Shaping a nanobody against a DUF4160 domain

A proline, its rigid ring set at the start of a helix, is the landmark of this site on a DUF4160 domain-containing protein from Pseudomonadota. Our binder is a nanobody. All the structures and binding outcomes here are computational predictions, computed rather than measured.

The target: MTTKYRFREKYRIQLREKDHPPPHVHLTGGGMDVMLSLETVEVMMGKAPPLIIKEALAWVSAHQMQLLEDWKRCYP

The starting nanobody: EVQLVESGGGLVQAGESLRLSCAASGSLDDLVMMGWYRQPPGKQREGVAAIFDTGNLKYAESVKGRFAISKANAKNTVYLQMNSLRPEDTAVYYCKVNLVYNKYWGQGTQVTVSS

The predicted pose of the binder on its target:
């Protein structure tokens, strides 16, 4: 598990090793765990306050290529 | 519930410009992104340009420097300015709106670029 981004002091975007396809990251913090698709840049599963999800998705979109490359290294 | 009205497609010559519009109506609470996708003949639908509610912009590499996305917030309308059009840009163009938990597609507008 690798934290790729941290925001608002307590939220993290994390890439987890041996996670199942399709490619995704986890938005965690405050008791939340939301799966965000790297391919479509959308919520796959989980719930969080919309403002937090919006910030997370914007960041994922801006870093999508690198995150997909990192995923492929963790799940060849 | 969100409804999308697209306009601006048509037939043009290579090198010319078109401007697509997509007006969104209904509740846009929890808006994440408004954008444009396209489906070339015989190919899969692909992303073209997006504007996120935070202001971030994203473009496909094949259109960078030629296409520009913008948004008129007061009208909830997204535009795609398409300059220096090429035959390879021929496709049905779709408006897409993502809310946090819902996504909506337009009906599509045909863009045909002849050589």
């Amino acid at each position: 598990m690798t934290t790729k981004y941290r925001f608002r002091e307590k939220y993290r975007i994390q890439l987890r090793e041996k996670d199942h396809p399709p490619p995704h990251v986890h938005l965690t913090g405050g008791g939340m765990d939301v799966m965000l698709s790297l391919e479509t840049v959308e919520v796959m599963m989980g719930k969080a306050p919309p403002l937090i999800i919006k910030e997370a998705l914007a960041w994922v979109s801006a870093h999508q290529m690198q995150l997909l490359e990192d995923w492929k290294r963790c799940y060849p | 519930e969100v409804q999308l009205v697209e306009s601006g497609g048509g037939l043009v010559q290579a090198g010319e410009s078109l401007r697509l519009s997509c007006a969104a109506s209904g509740s846009l609470d929890d808006l994440v992104m408004m954008g444009w996708y396209r489906q070339p003949p015989g190919k899969q639908r692909e992303g073209v340009a997006a504007i996120f509610d935070t202001g971030n912009l994203k473009y496909a590499e094949s259109v960078k420097g030629r296409f520009a996305i913008s948004k008129a917030n007061a009208k909830n309308t997204v535009y795609l300015q398409m300059n220096s059009l090429r035959p390879e840009d021929t496709a049905v163009y779709y408006c897409k709106v993502n809310l946090v938990y819902n996504k909506y597609w337009g009906q599509g507008t045909q863009v045909t670029v002849s050589s």

We number each chain sequentially, without an antibody scheme. The target's helix runs from that proline, P50, through K54 and A58 to Q64, beside a strand carrying V41 and E42. The nanobody meets the helix's start with CDR1 and CDR3, its far end with CDR2, and E42 with CDR3. Each design mutates the current lead, initially the starting nanobody, and is compared with it.

Design 1. With F52W in CDR2, we expect binding to increase. The phenylalanine rests against the target's V41 and S61. Tryptophan keeps both, reaches target L57 and hydrogen-bonds to S61, so a larger ring with a polar group seems to suit this partly polar spot. This becomes the current lead.

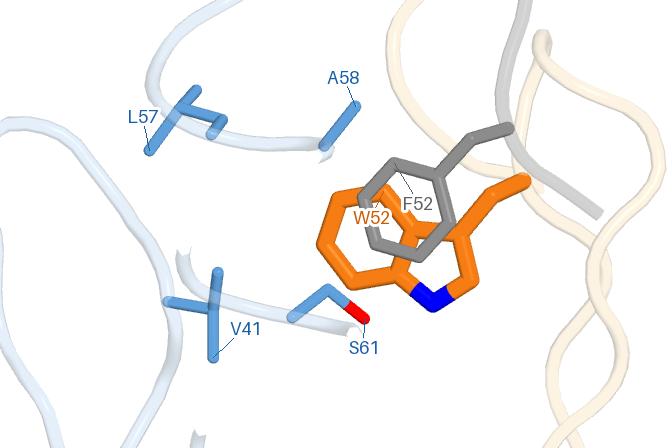
F52W beside target V41, L57, A58 and S61, with the old side chain gray, the new one orange and the target's residues blue. The close-ups each come from a single predicted structure, whose polar contacts are dashed; some don't hold up in repeat predictions, and the text doesn't count them.

Design 2. After D30F, T54V and Y101F, the modelled interface is plausibly more stable. In CDR1, phenylalanine adds target L51 to the aspartate's contact with P50. In CDR2, valine settles against target A58, which threonine only grazed. In CDR3, F101 keeps target I53 and gains P50, giving up V43, K47 and a hydrogen bond to the A48 backbone. A hydrogen bond to target S61 also passes from the binder's W52 to its N56. Better matching of nonpolar surfaces may explain the gain, though we cannot credit any single mutation. All three carry forward.

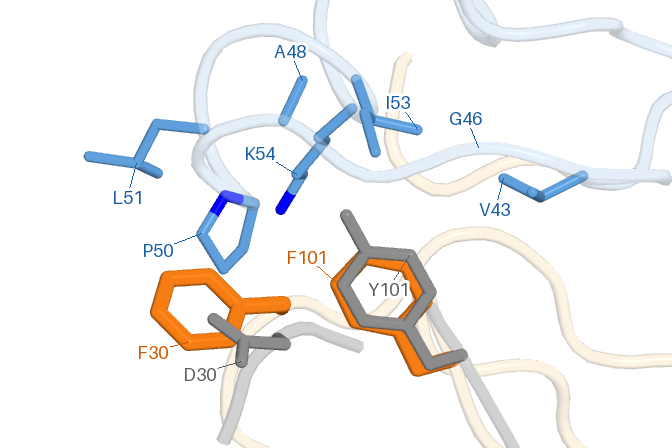
Y101F and D30F near target A48, P50, L51 and I53.

Design 3. In the W52Y variant, the predicted hold on the target is stronger. Tyrosine touches target V41 and S61 just as tryptophan does, while the binder's N56 gains a hydrogen bond to the S61 backbone. Perhaps the smaller ring lets CDR2 seat better. Y52 joins the current lead.

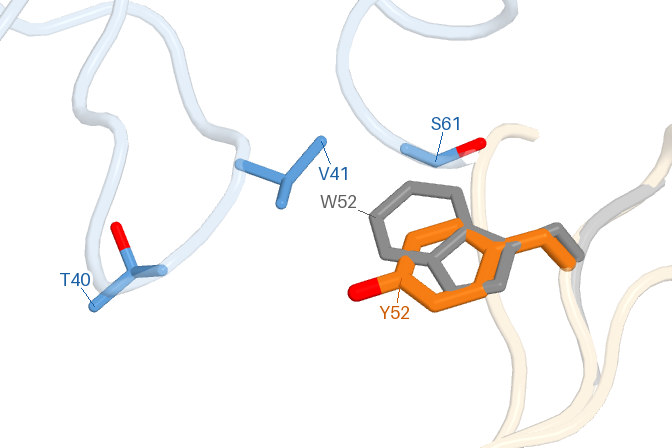
W52Y beside target T40, V41 and S61.

Design 4. Should we adopt N102D, the target is predicted to be held about equally tightly. Neither side chain at this CDR3 position makes a lasting contact with the target, so the new charge probably has little to act on. We keep N102.

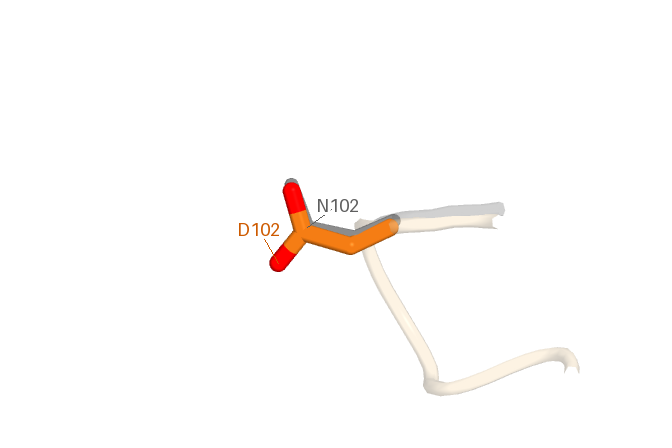
N102D, with no target residue near enough to draw.

Design 5. With F30D and K58N, binding is expected to fall sharply. Aspartate merely brushes target P50 and K54, where the ring covered P50 and L51. In CDR2, the shorter asparagine still hydrogen-bonds to target Q64 but loses lysine's bond to the S61 backbone. Both ends of the helix lose contact, either could matter, and the current lead stands.

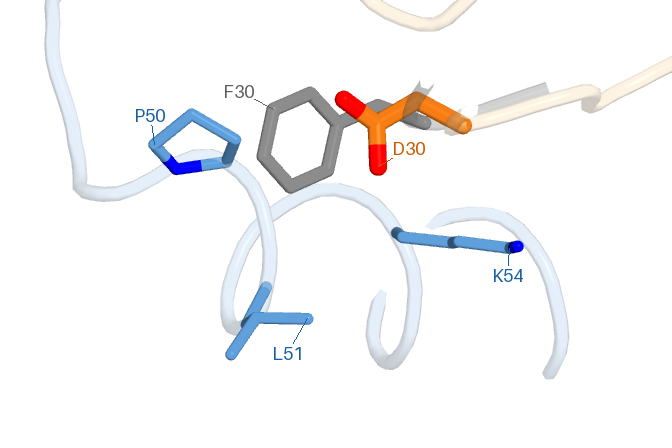
F30D near target P50, L51 and K54.

Design 6. After K58S and V100K, the predicted interface is far less stable. The variant finds no reliable placement, so we can only reason from the old contacts. Serine is probably too short to bridge target S61 and Q64. Lysine puts a positive charge where the binder's V100 nestles among target P50, I53 and the likewise positive K54. We keep neither.

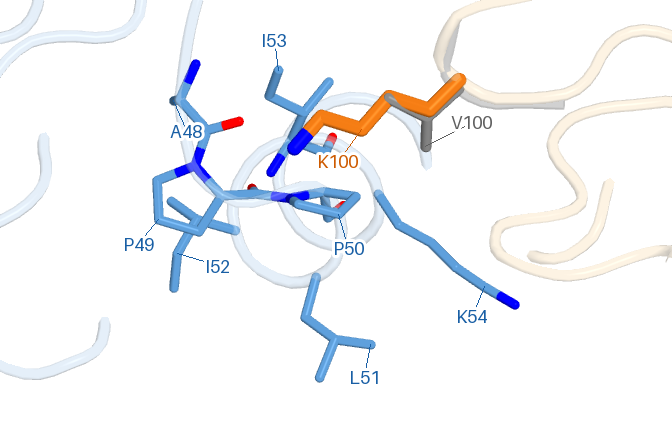
V100K, overlaid on the earlier design's pose, near target P50, I53 and K54.

Design 7. In the N56P and F101L variant, the computed hold is much weaker. Proline cannot make asparagine's hydrogen bonds to target S61 and only skims it; it may also strain CDR2. Leucine keeps target P50 but loses I53. This pair alone cannot tell us which costs more, and both are dropped.

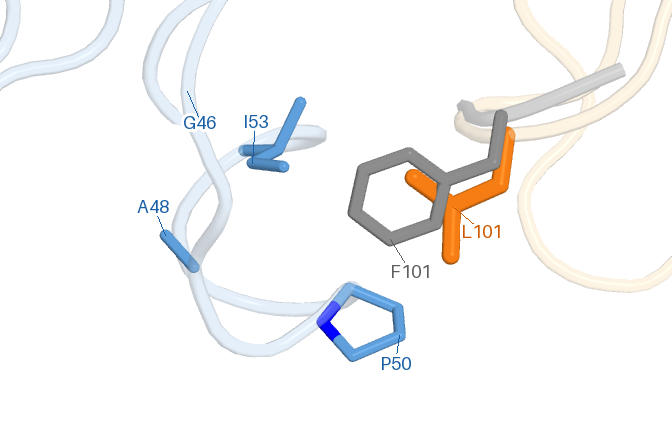
F101L near target A48, P50 and I53.

Design 8. Should we take D53Y and K103V, we expect the target to be held far more weakly. No dependable binding geometry emerges. Each mutation removes a salt bridge partner, binder D53 for target K54 and binder K103 for target E42, but we cannot apportion the damage. The current lead stays.

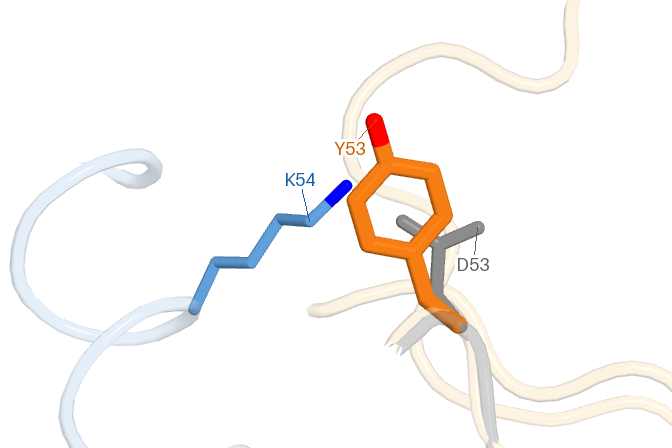
D53Y, overlaid on the earlier design's pose, beside target K54.

Design 9. With N56D and K58R, predicted binding drops steeply. Aspartate keeps a hydrogen bond to target S61 but loses the one to its backbone, while arginine reproduces lysine's bonds to the S61 backbone and Q64. So small a change in contacts does not explain so large a fall. Neither mutation carries forward.

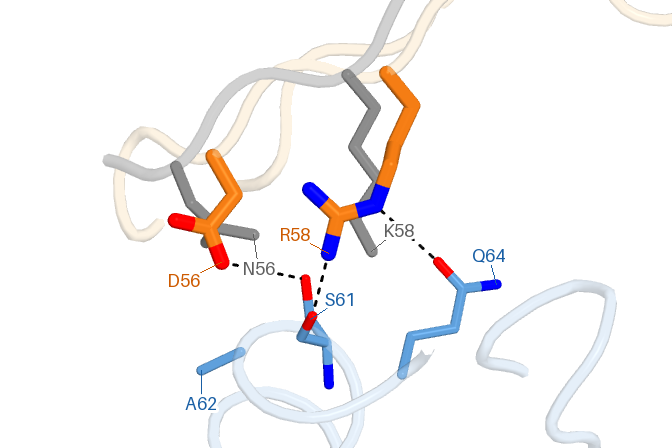
K58R and N56D near target S61, A62 and Q64.

Design 10. After F101L alone, the modelled interface is plausibly less stable. Again leucine touches target P50 but misses I53, which suggests that the broad ring is needed to span both. The loss is milder than in design 7, so N56P probably added to it there. We keep F101.

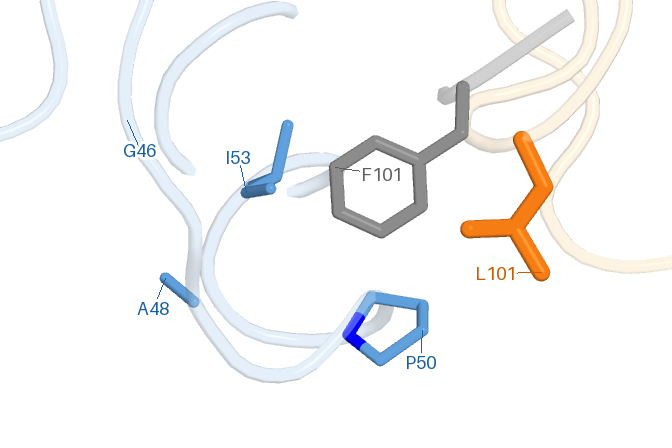
F101L beside target G46, A48, P50 and I53.

Design 11. In the variant with F30W, L31D and D53E, the predicted hold is far weaker. Its position on the target is uncertain. Tryptophan may crowd target P50 and L51. The other mutations touch both binder residues that hydrogen-bond or ion-pair with target K54, L31 through its backbone and D53 through its charge. Glutamate keeps that charge but changes its reach. All three are set aside.

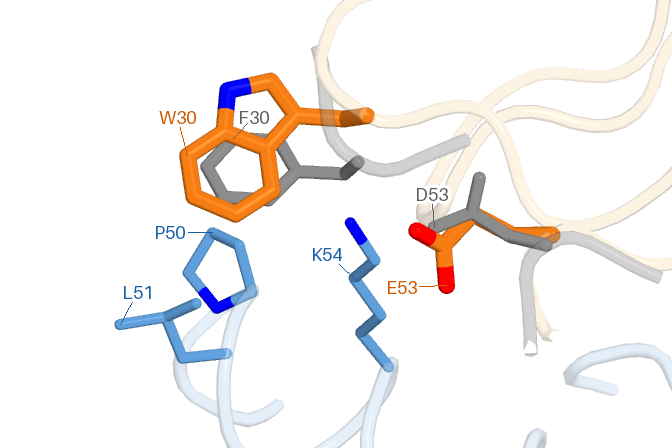
F30W and D53E near target P50, L51 and K54.

Design 12. Should we adopt N56V and K103Q, the target is predicted to be held more tightly. Valine trades asparagine's hydrogen bonds to target S61 for nonpolar contact with A62. Glutamine still lies against target E42 without the salt bridge, while the binder's K96 retains its own. Exposed polar bonds compete with water, which may make these affordable to lose, though neither mutation is tested alone. This is the new current lead.

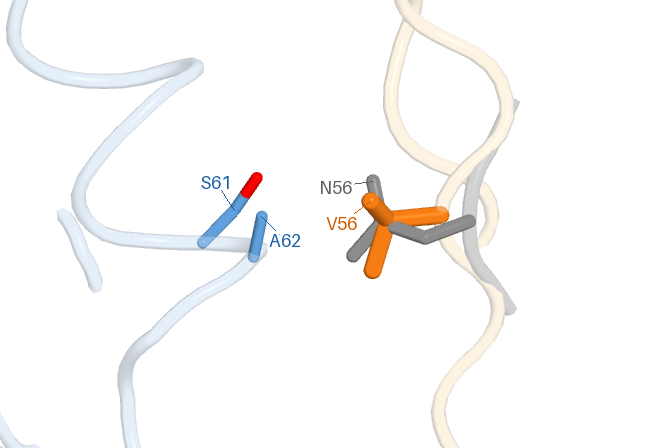
N56V beside target S61 and A62.

Design 13. With F30D and Y52F, we expect binding to decrease. Aspartate keeps target P50 but loses L51, and the binder's F101 slips off P50. Phenylalanine at 52 makes the same contacts as tyrosine, so the visible losses lie around the proline, although the missing hydroxyl could also count. The current lead stands.

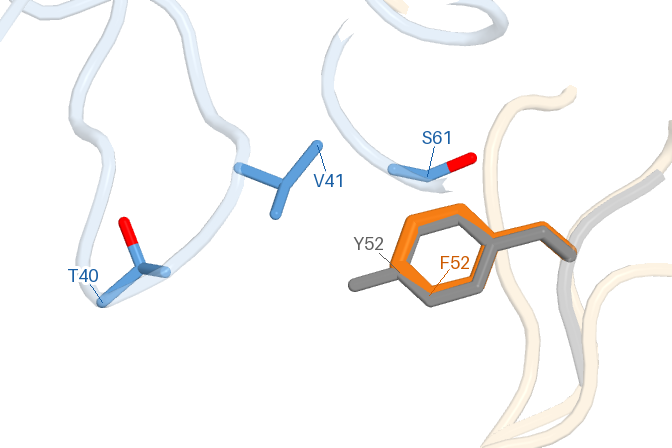
Y52F near target T40, V41 and S61.

Design 14. After F30W, L31V and N98H, the computed interface is much less stable. We get no trustworthy arrangement to inspect. The larger ring at 30 and the branched valine at 31 could disturb CDR1 against target P50, L51 and K54. In CDR3, histidine may not reproduce asparagine's hydrogen bond to target E42. None is kept.

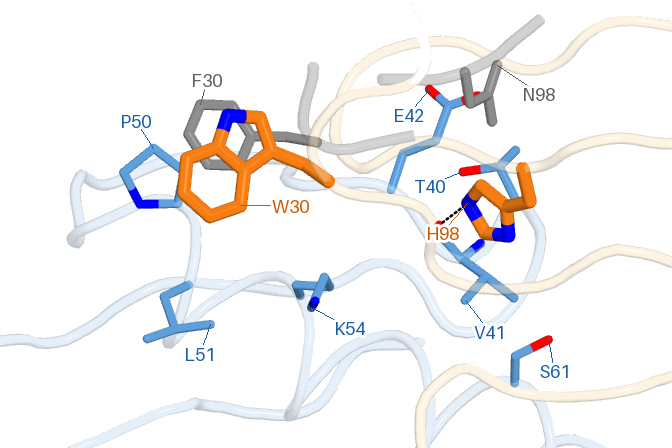
F30W and N98H near target E42, P50, L51 and K54.

Design 15. In the Y52L variant, the predicted hold is far weaker. Leucine keeps target S61 but exchanges V41 for A58. Although the binder's K58 gains contact with S61, its V54 leaves target A58, its V56 leaves A62, and its N98 loses the hydrogen bond to E42. A ring at 52 therefore seems to position much of the interface. We keep Y52.

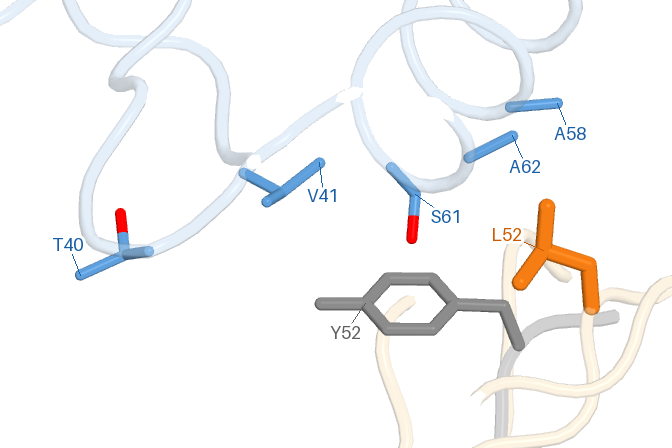
Y52L among target V41, A58, S61 and A62.

Design 16. Should we take F30Y, V100Y and F101L, the target is expected to be held much more weakly. The variant cannot be placed with confidence. All three positions converge on target P50. F101L is already unfavorable by itself, and tyrosine may be too bulky for valine's niche by target I53 and K54. We discard the set.

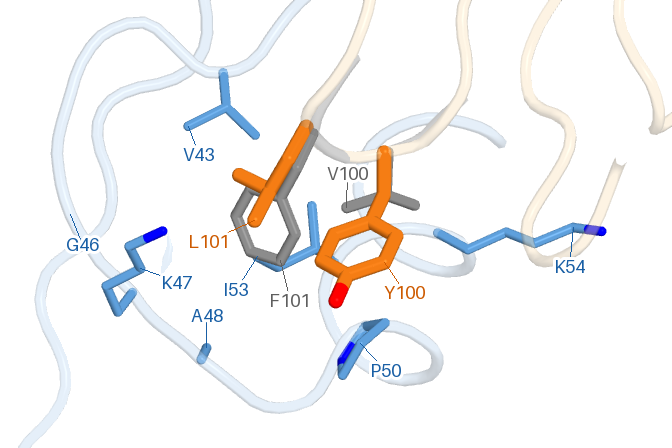
V100Y and F101L, overlaid on the earlier design's pose, near target P50, I53 and K54.

Design 17. With L31Y, D53T and K58L, predicted binding falls a long way. Here too the docking is unresolved. Threonine cannot form a salt bridge with target K54, leucine's side chain cannot hydrogen-bond to S61 or Q64, and tyrosine may shift the CDR1 backbone. Any of these could contribute, and the current lead stays.

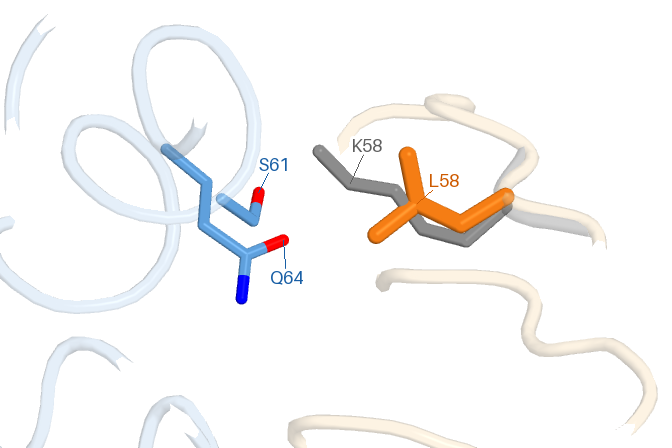
K58L, overlaid on the earlier design's pose, beside target S61 and Q64.

The best overall is design 12, which carries D30F, F52Y, T54V, N56V, Y101F and K103Q. It has a confidently modelled interface and is predicted to bind far better than the starting nanobody.

Its sequence: EVQLVESGGGLVQAGESLRLSCAASGSLDFLVMMGWYRQPPGKQREGVAAIYDVGVLKYAESVKGRFAISKANAKNTVYLQMNSLRPEDTAVYYCKVNLVFNQYWGQGTQVTVSS

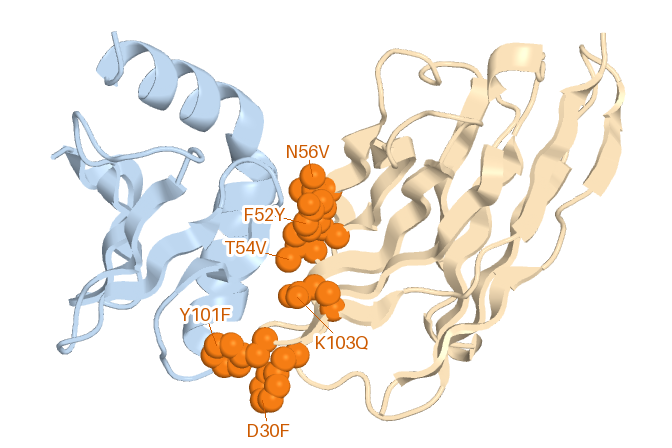
The whole final complex, with the target pale blue, the binder pale orange and the side chains that differ from the start as orange spheres.

So what does this target want? The predictions favor nonpolar cover along its helix: binder F30, V100 and F101 around target P50, L51 and I53, and valines at binder positions 32, 54 and 56 against target L57, A58 and A62. They favor an aromatic ring at binder position 52, preferably tyrosine, between target V41 and S61. The clearest things to avoid are leucines at 52 and 101, each unfavorable on its own.

The favored design also keeps polar anchors: binder D53 and the L31 backbone for target K54, binder K58 for the target's S61 backbone and Q64, and binder K96 and N98 for target E42, with neutral glutamine acceptable at 103. K96 is never varied. Every design that alters L31, D53, K58, N98 or V100, or replaces F30, is predicted to bind worse, but always with other mutations present, so leaving those positions alone is a precaution rather than a rule.